The surface covered by this nanobody on its target, a concanavalin A-like lectin/glucanase from Aureobasidium, combined strands rich in acidic side chains with aromatic patches and a rim of loops. Every structure described here, and every gain, loss or absence of change in binding, was estimated by computation and not measured.

Target sequence: MVFSRIVYSSLFAASVASAAASSNNWAGGQHTDKGRVVQASVDIVVPECTLGTPAYQTVPYFVTGWAGIDGTAACPHALLQAGFDCTVTEVNNVTTTQWETWTEWFPAQQQPYSDFEVQTGDVVSIRIKADSTTSGSTFMHNHRTGKSVHTSYANQTTPLCLDSAEWVIESELGFGPFGPDGERTAGYTPFKFEHASYTTKDGKKHLSKQEDMFNMVQNGTEVAEGVYKRDGFFEVVNVTPADFLADE

Starting nanobody sequence: EVQLVESGGGLVQAGGSLRLFCAASGFTGGFRSASWLRQAPGKRREWVALIRKSGRAYYADSVKDRFTISRDNAKNTVSLQMNSLKPEDTAIYFCARVPGLFQFDDSDQLAYWGQGTQVTVSS

Co-folded model of the target and the binder:
Amino acid sequence: MVFSRIVYSSLFAASVASAAASSNNWAGGQHTDKGRVVQASVDIVVPECTLGTPAYQTVPYFVTGWAGIDGTAACPHALLQAGFDCTVTEVNNVTTTQWETWTEWFPAQQQPYSDFEVQTGDVVSIRIKADSTTSGSTFMHNHRTGKSVHTSYANQTTPLCLDSAEWVIESELGFGPFGPDGERTAGYTPFKFEHASYTTKDGKKHLSKQEDMFNMVQNGTEVAEGVYKRDGFFEVVNVTPADFLADE
Amino acid sequence: EVQLVESGGGLVQAGGSLRLFCAASGFTGGFRSASWLRQAPGKRREWVALIRKSGRAYYADSVKDRFTISRDNAKNTVSLQMNSLKPEDTAIYFCARVPGLFQFDDSDQLAYWGQGTQVTVSS
């Protein structure tokens, strides 16, 4: 027991220490390979989204799934990414789910796609490619519809570092229904990340690994968990307690 | 140091209009989302409107079609246009914002609040 607890504690401490700067609002997989990352790729299975806990009428609940290069502690000032948002509201006991898809070279303005639709159960392939520290592209493909979108970037004023790749869910805020901006994290069935990988400058592909997993913790409470399945495959599971109040 | 200042409140007759502003300083890289909340005397704080970094806006049912939230990234401001004001809109209005950069330290505040601006709607 003592040796297992010591090893377990060291592994958790190492995992927490290697977690991206997003521990308040990110969960999933992240790997740092300083100066060498030129592509991040994944297939995300779009989850079912639900109202968060507690469930209130008219309050919007959000969660986002995406893949990216940089934006971690190693390179916090730039992030090349693409993904999708889920928004859930309930009015008069009728629940509505709305999807948005987008691309972004943070801190430049996020660019939504009006003609790339996703829904629960879709498999969405995402590829993030850096051609240089100031140029690259994002690509998404929906296997149900057969549609693809891509966006090219050139001459970006805030350069990438090429330091990290990540495949994550994001919650901007985990506040209560009347918190600072009214935004709440949606409930979700497990986000499945498949074939998660990054490519280095030498062209070698590296699958996501167990040590790449990290969790989301808000007000000292774990609310999302990155669950390793095998190399290149993991899930993010909603572990928010039923009585969680992030801003109380 | 991040600072938020709400302005534009005041006394207005029912049916009138006001425009609230939220100015921010100390936000490196801008901000992700912003919202307006309000608190009437003796009532709980309630959500009014939210604008995401995409520009998509959401409204409480009680203000939908009367209020418009907008953002100006160049000026680092958020505004709330309030039309067809009713006595029940009387409250202190607060602006809340989330920094545009990723938070790295677990001790950091996820969102910032202003001091509020009073809106009073008379019959």

Residues were numbered sequentially along each chain, not by an antibody scheme. Each variant was built on and compared with the reference, the best design up to that point, which was initially the starting nanobody.

The predicted interaction between the target and the Y58D/D106Y variant suffered severely. In the reference, Y58 of CDR2 lay against target P60, F62 and T87 and hydrogen-bonded to T87, whereas D106 of CDR3 only grazed target N24. The variant could not be placed on the target with confidence, so its contacts were unknown. Exchanging an aromatic ring for a short, charged group beside a largely nonpolar patch was the likelier cause, although the two substitutions were not tested separately. Neither was kept.

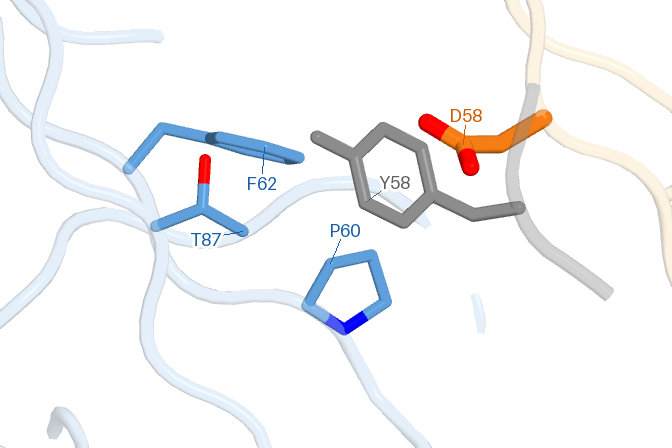
Binder substitution Y58D is shown with the old side chain in gray, the new one in orange, and target P60, F62 and T87 in blue. Each close-up shows one of several predicted models, with close polar atoms joined by dashes; the text counts only contacts that most of the models share.

Variant R32Y behaved in the model as a binder roughly equivalent to the reference. R32 of CDR1 had formed a salt bridge with target E170 and rested against target E172. Tyrosine preserved only the E172 contact. Elsewhere, binder L101 left target F106, while framework residues L37 and W47 gained contacts with target D181 and T58, respectively. The salt bridge thus appeared dispensable, or its loss was offset by the new packing. The reference retained R32.

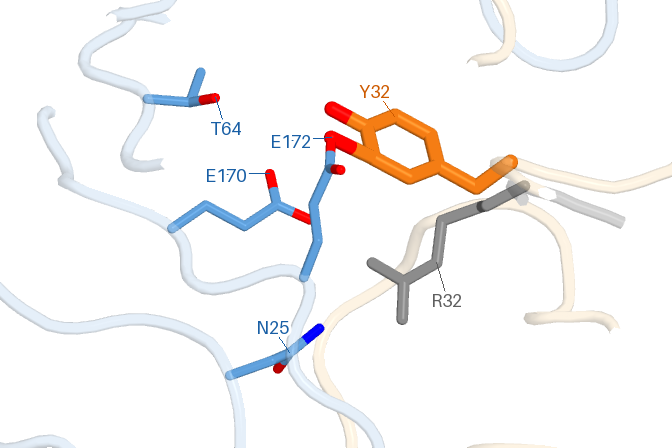
Binder substitution R32Y is shown with target N25, T64, E170 and E172.

Modelled engagement of the target by the S33T/F102D variant persisted essentially unchanged. S33 of CDR1 had hydrogen-bonded to target E172 and E183, and threonine kept the bond to E172 alone. F102 of CDR3 had nestled against target W26, G71 and L79, whereas aspartate scarcely reached W26. The binder shifted, however, and its F104 found target Q30 and F214, so a neighboring ring may have compensated for the one removed. These substitutions were not carried forward.

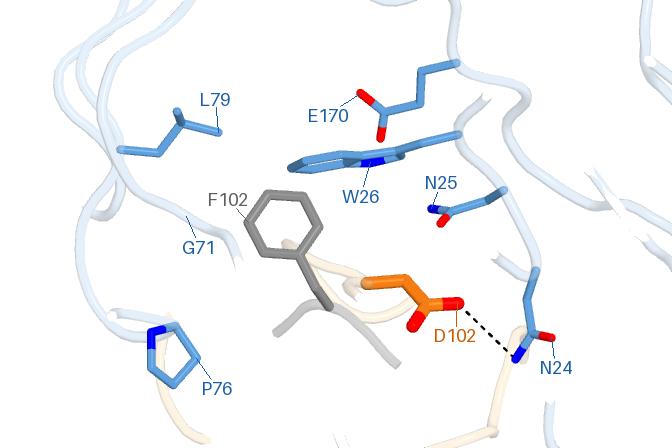
Binder substitution F102D is shown among target residues including W26, G71 and L79.

Following R52Q/D105L, the target was predicted to be bound about as well as by the reference. R52 of CDR2 had contacted target F62 and formed salt bridges with target D85, E172 and E183. In a shifted pose, glutamine instead hydrogen-bonded to target T87 and E183. Binder position 105 made only glancing contact with target N24 as either residue. Burying charged groups carries a cost in lost hydration, which may explain why neutral hydrogen bonds could stand in for salt bridges. The reference was unchanged.

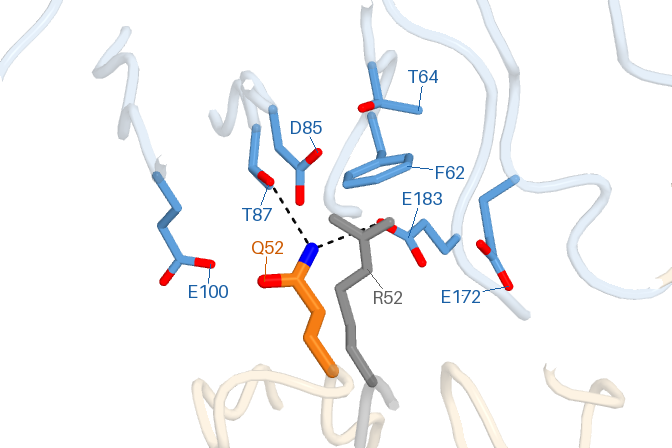
Binder substitution R52Q is shown with target residues including F62, D85, T87, E172 and E183.

The computed interaction between the target and the F104P variant benefited. F104 of CDR3 had leaned on target A73, while proline sat loosely beside target S22, S23 and N24. The new contacts arose elsewhere as the binder moved: its L101 made a backbone hydrogen bond to target N25, its F102 reached target S23, and its R44 paired with target E248. Because proline restricts the backbone, it probably acted through the shape of the loop more than through its own contacts. This variant became the reference.

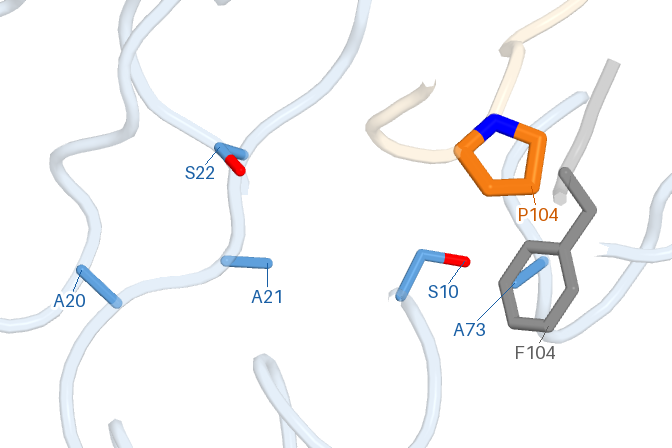
Binder substitution F104P is shown with target S10, A20, A21, S22 and A73.

Variant A96F/P99H/G100Y behaved as a compromised binder in the prediction. Of these CDR3 residues, A96 had no consistent partner in the reference, P99 brushed target E172, and G100 lay just within reach of target W26 and E170. After substitution, F96 met target G182 and Y100 met target F106, while H99 made no lasting contact. The pose changed, and the losses included the bridge from binder R44 to target E248. Added bulk or altered backbone preferences may have disturbed the loop, but no single substitution could be blamed. All were discarded.

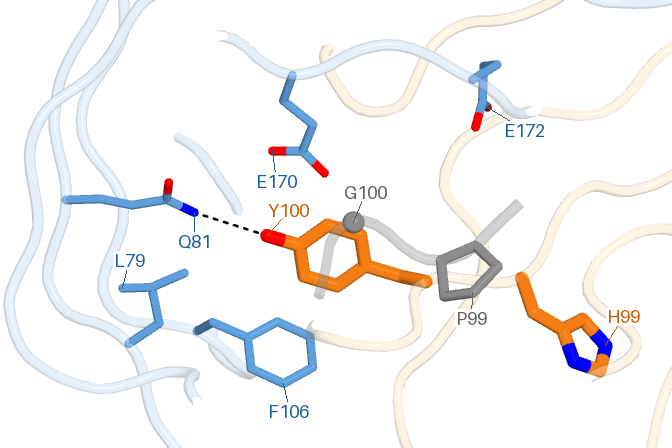
Binder substitutions G100Y and P99H are shown with target L79, Q81, F106, E170 and E172.

Predicted engagement of the target by the G30R/L101Q/D108W variant remained about the same. Binder R30, like the glycine before it, only skimmed the region around target F106 and P107. Binder Q101 kept the leucine's backbone hydrogen bond to target N25 and its contact with F106, but traded packing against target L79 for a hydrogen bond to the backbone of target P76. Binder W108 reached target Q218 and N219, where aspartate had no stable partner. Framework contacts from R44 and W47 were lost, possibly cancelling these additions, and the variant was not adopted.

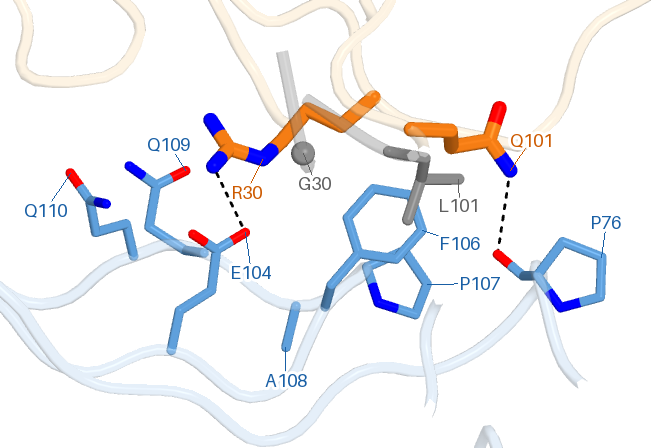
Binder substitutions L101Q and G30R are shown with target residues including P76, E104, F106 and P107.

After Q109E, the target was expected to be bound about as well as by the reference. Neither glutamine nor glutamate at this CDR3 position held a persistent contact with the target, which probably explained why an added negative charge was tolerated despite the acidic site. Binder S33 gained a hydrogen bond to target E172, and binder R56 lost contact with target Q98. The reference stayed as it was.

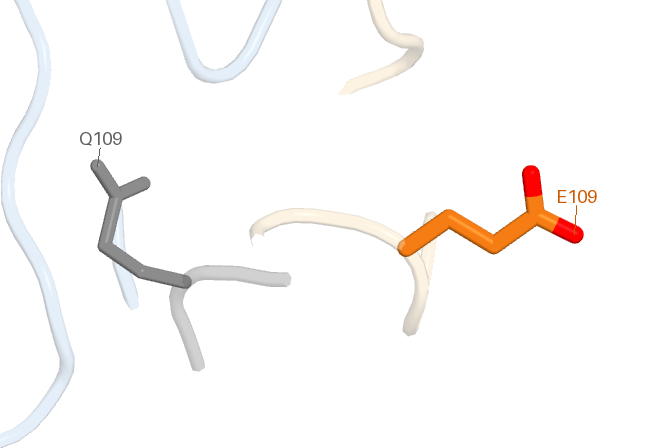
Binder substitution Q109E is shown with the old binder laid onto the new pose and no target residue near enough to draw.

The modelled interaction between the target and the L50R variant suffered. L50 of CDR2 had rested against target E183. Arginine kept that contact, reached target F62 and formed salt bridges with target E172 and E183. However, the pose shifted, and binder S33 and R52 both lost their bonds to E183. The new arginine may have competed for carboxylates that already had partners, while crowding positive charge next to R52. Leucine was retained.

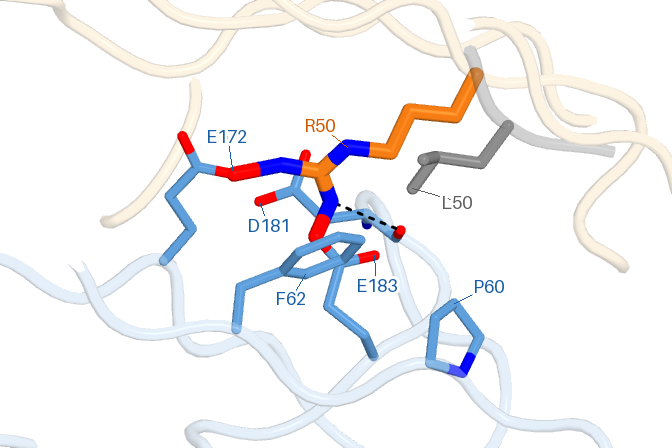
Binder substitution L50R is shown with target P60, F62, E172, D181 and E183.

Variant F102D/A111F was predicted to behave as a severely compromised binder. In the reference, binder F102 was seated against target S23, W26 and T72. Aspartate gave up this packing in favor of hydrogen bonds to target S23 and N25. Binder position 111 touched target F175 as either alanine or phenylalanine, and the pose moved. F102D had been tolerated alongside S33T, when binder F104 was still present. The ring at 102 may therefore have mattered more after F104P, or the bulk of F111 may have displaced the binder. Neither substitution was kept.

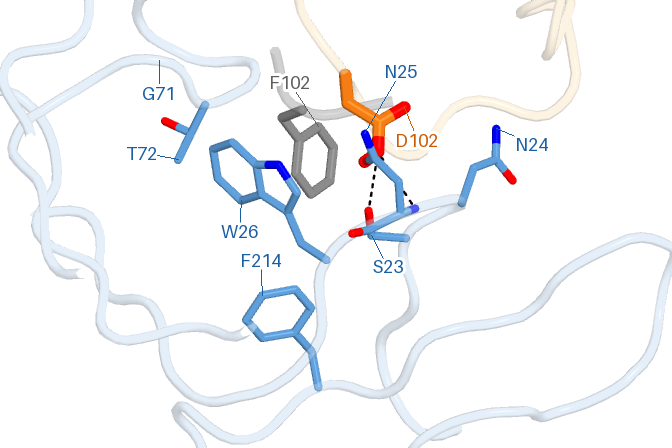
Binder substitution F102D is shown with target residues including S23, N25, W26 and T72.

Computed engagement of the target by the G100E variant waned. The CDR3 glycine had made only marginal contact with target W26 and E170. Glutamate reached target F106 but brought its negative charge close to target E104, and in the altered pose binder L101 lost its packing against target L79 and F106. Charge repulsion and displacement of the leucine were both plausible causes. The earlier variant containing G100Y was also consistent with limited room here, and glycine was retained.

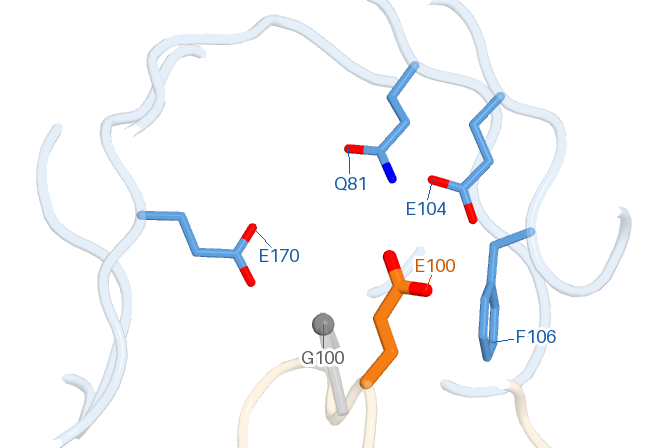
Binder substitution G100E is shown with target Q81, E104, F106 and E170.

Following S54A/V98P, the target was predicted to be bound better than by the reference. In CDR2, the hydrogen bond from S54 to target E100 gave way to nonpolar contact between A54 and target P112. In CDR3, P98 lay against target E172, as valine had. The binder repositioned, and its R32 exchanged a salt bridge with target E170 for one with target E104 while settling against target F106. Proline may again have favored a useful loop shape, although this comparison alone could not apportion the gain. Both substitutions entered the reference.

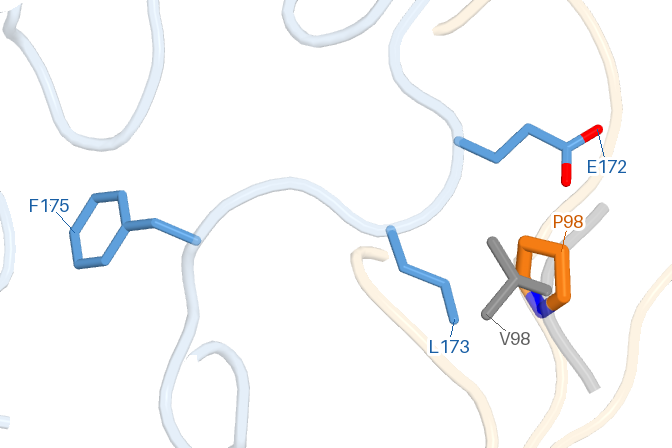
Binder substitution V98P is shown with target E172, L173 and F175.

The predicted interaction between the target and the G29L/A54S/Y58F variant suffered greatly. In the reference, binder G29 grazed target P107, A54 touched target P112, and Y58 covered target P60, F62 and T87. No reliable complex was obtained, so contacts could not explain the result. Serine at 54 had been compatible with earlier designs, which cast more suspicion on the loss of the tyrosine hydroxyl or the replacement of a flexible CDR1 glycine with leucine. The variant was set aside.

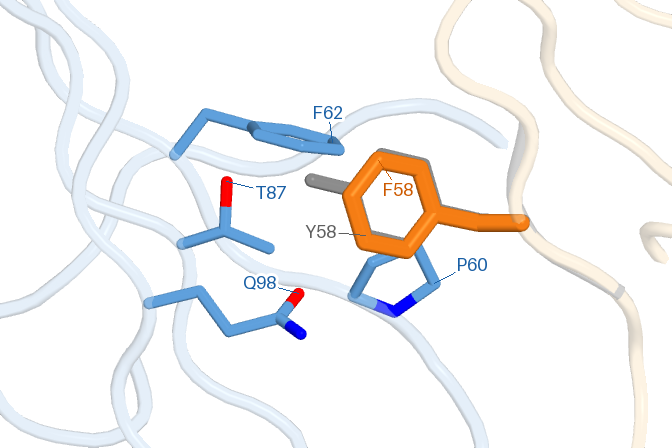
Binder substitution Y58F is shown with target P60, F62, T87 and Q98, with the variant laid onto the earlier design's pose.

Variant P98V behaved in the model as a poorer binder than the reference. Both side chains contacted target E172, but with valine restored, binder R32 left target E104 and F106 and paired with E172 instead. Because binder A54 remained in place, this reversal isolated a contribution from the proline. It also suggested that P98 acted indirectly, by influencing where CDR1 met the target. Proline was retained.

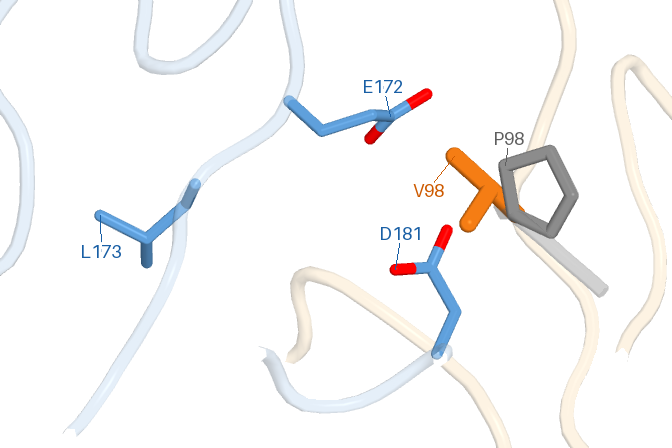
Binder substitution P98V is shown with target E172, L173 and D181.

Predicted engagement of the target by the Q103V/D105A/Q109E variant intensified. Binder V103 preserved the backbone hydrogen bonds that glutamine had made to target S23, N24 and N25, and extended its packing from N25 to N24. Binder A105 stayed against target S22, S23 and V217, but the aspartate's hydrogen bond to S22 was replaced by one between the two backbones. Compact nonpolar side chains may have helped CDR3 lie along this target segment. Binder position 109 still had no stable partner, and Q109E alone had been neutral earlier, so the gain probably came from one or both of the other changes. All three were kept.

This variant was the best design overall and was predicted to bind far better than the starting nanobody, with a confidently modelled interface. It carried S54A, V98P, Q103V, F104P, D105A and Q109E.

Final nanobody sequence: EVQLVESGGGLVQAGGSLRLFCAASGFTGGFRSASWLRQAPGKRREWVALIRKAGRAYYADSVKDRFTISRDNAKNTVSLQMNSLKPEDTAIYFCARPPGLFVPADSDELAYWGQGTQVTVSS

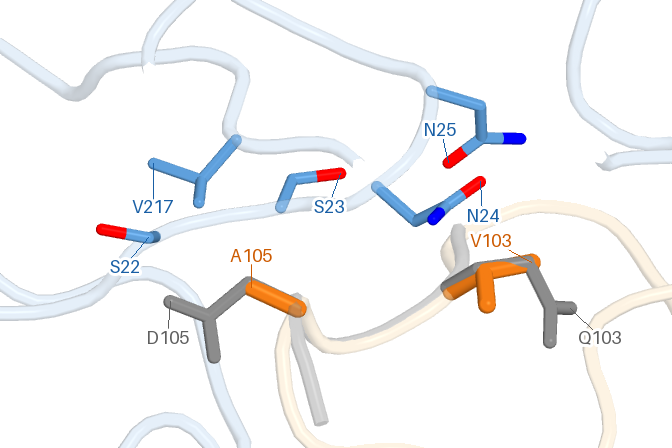
Binder substitutions Q103V and D105A are shown with target S22, S23, N24, N25 and V217.



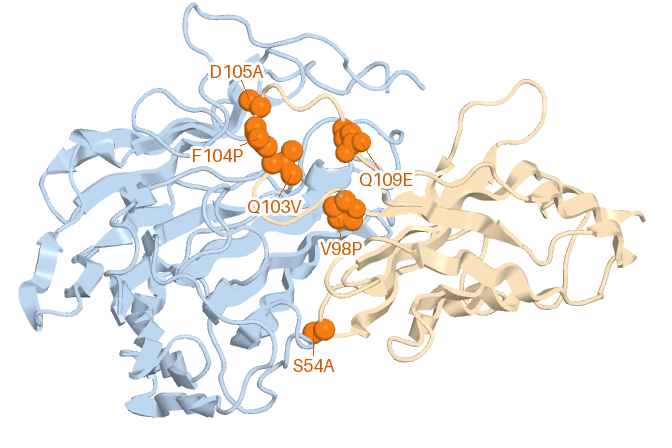
The whole final complex is shown with the target in pale blue, the binder in pale orange, and side chains that differ from the start as orange spheres.

Taken together, the predictions favored a CDR3 with prolines at 98 and 104 and a backbone hydrogen-bonded along target S22 to W26. In the best design, compact V103 and A105 lined that segment, L101 covered target L79 and F106, and the ring of F102 met target W26. Binder Y58 lay over target P60, F62 and T87, with nonpolar L50 nearby and A54 against target P112. Basic binder residues R32, R52, K53 and R56 paired with the acidic strands and target E172, although variants with neutral residues at 32 or 52 were tolerated in the starting design.

The predictions disfavored an acid at binder position 100, an additional arginine at 50, and a return to valine at 98. Replacing Y58 or G29, adding bulk at 96, 99 and 100, and combining F102D with A111F also appeared risky, though each was tested only within a multiple substitution. Overall, predicted binding to this surface seemed to gain more from loop shape and close backbone fit than from larger side chains or extra salt bridges.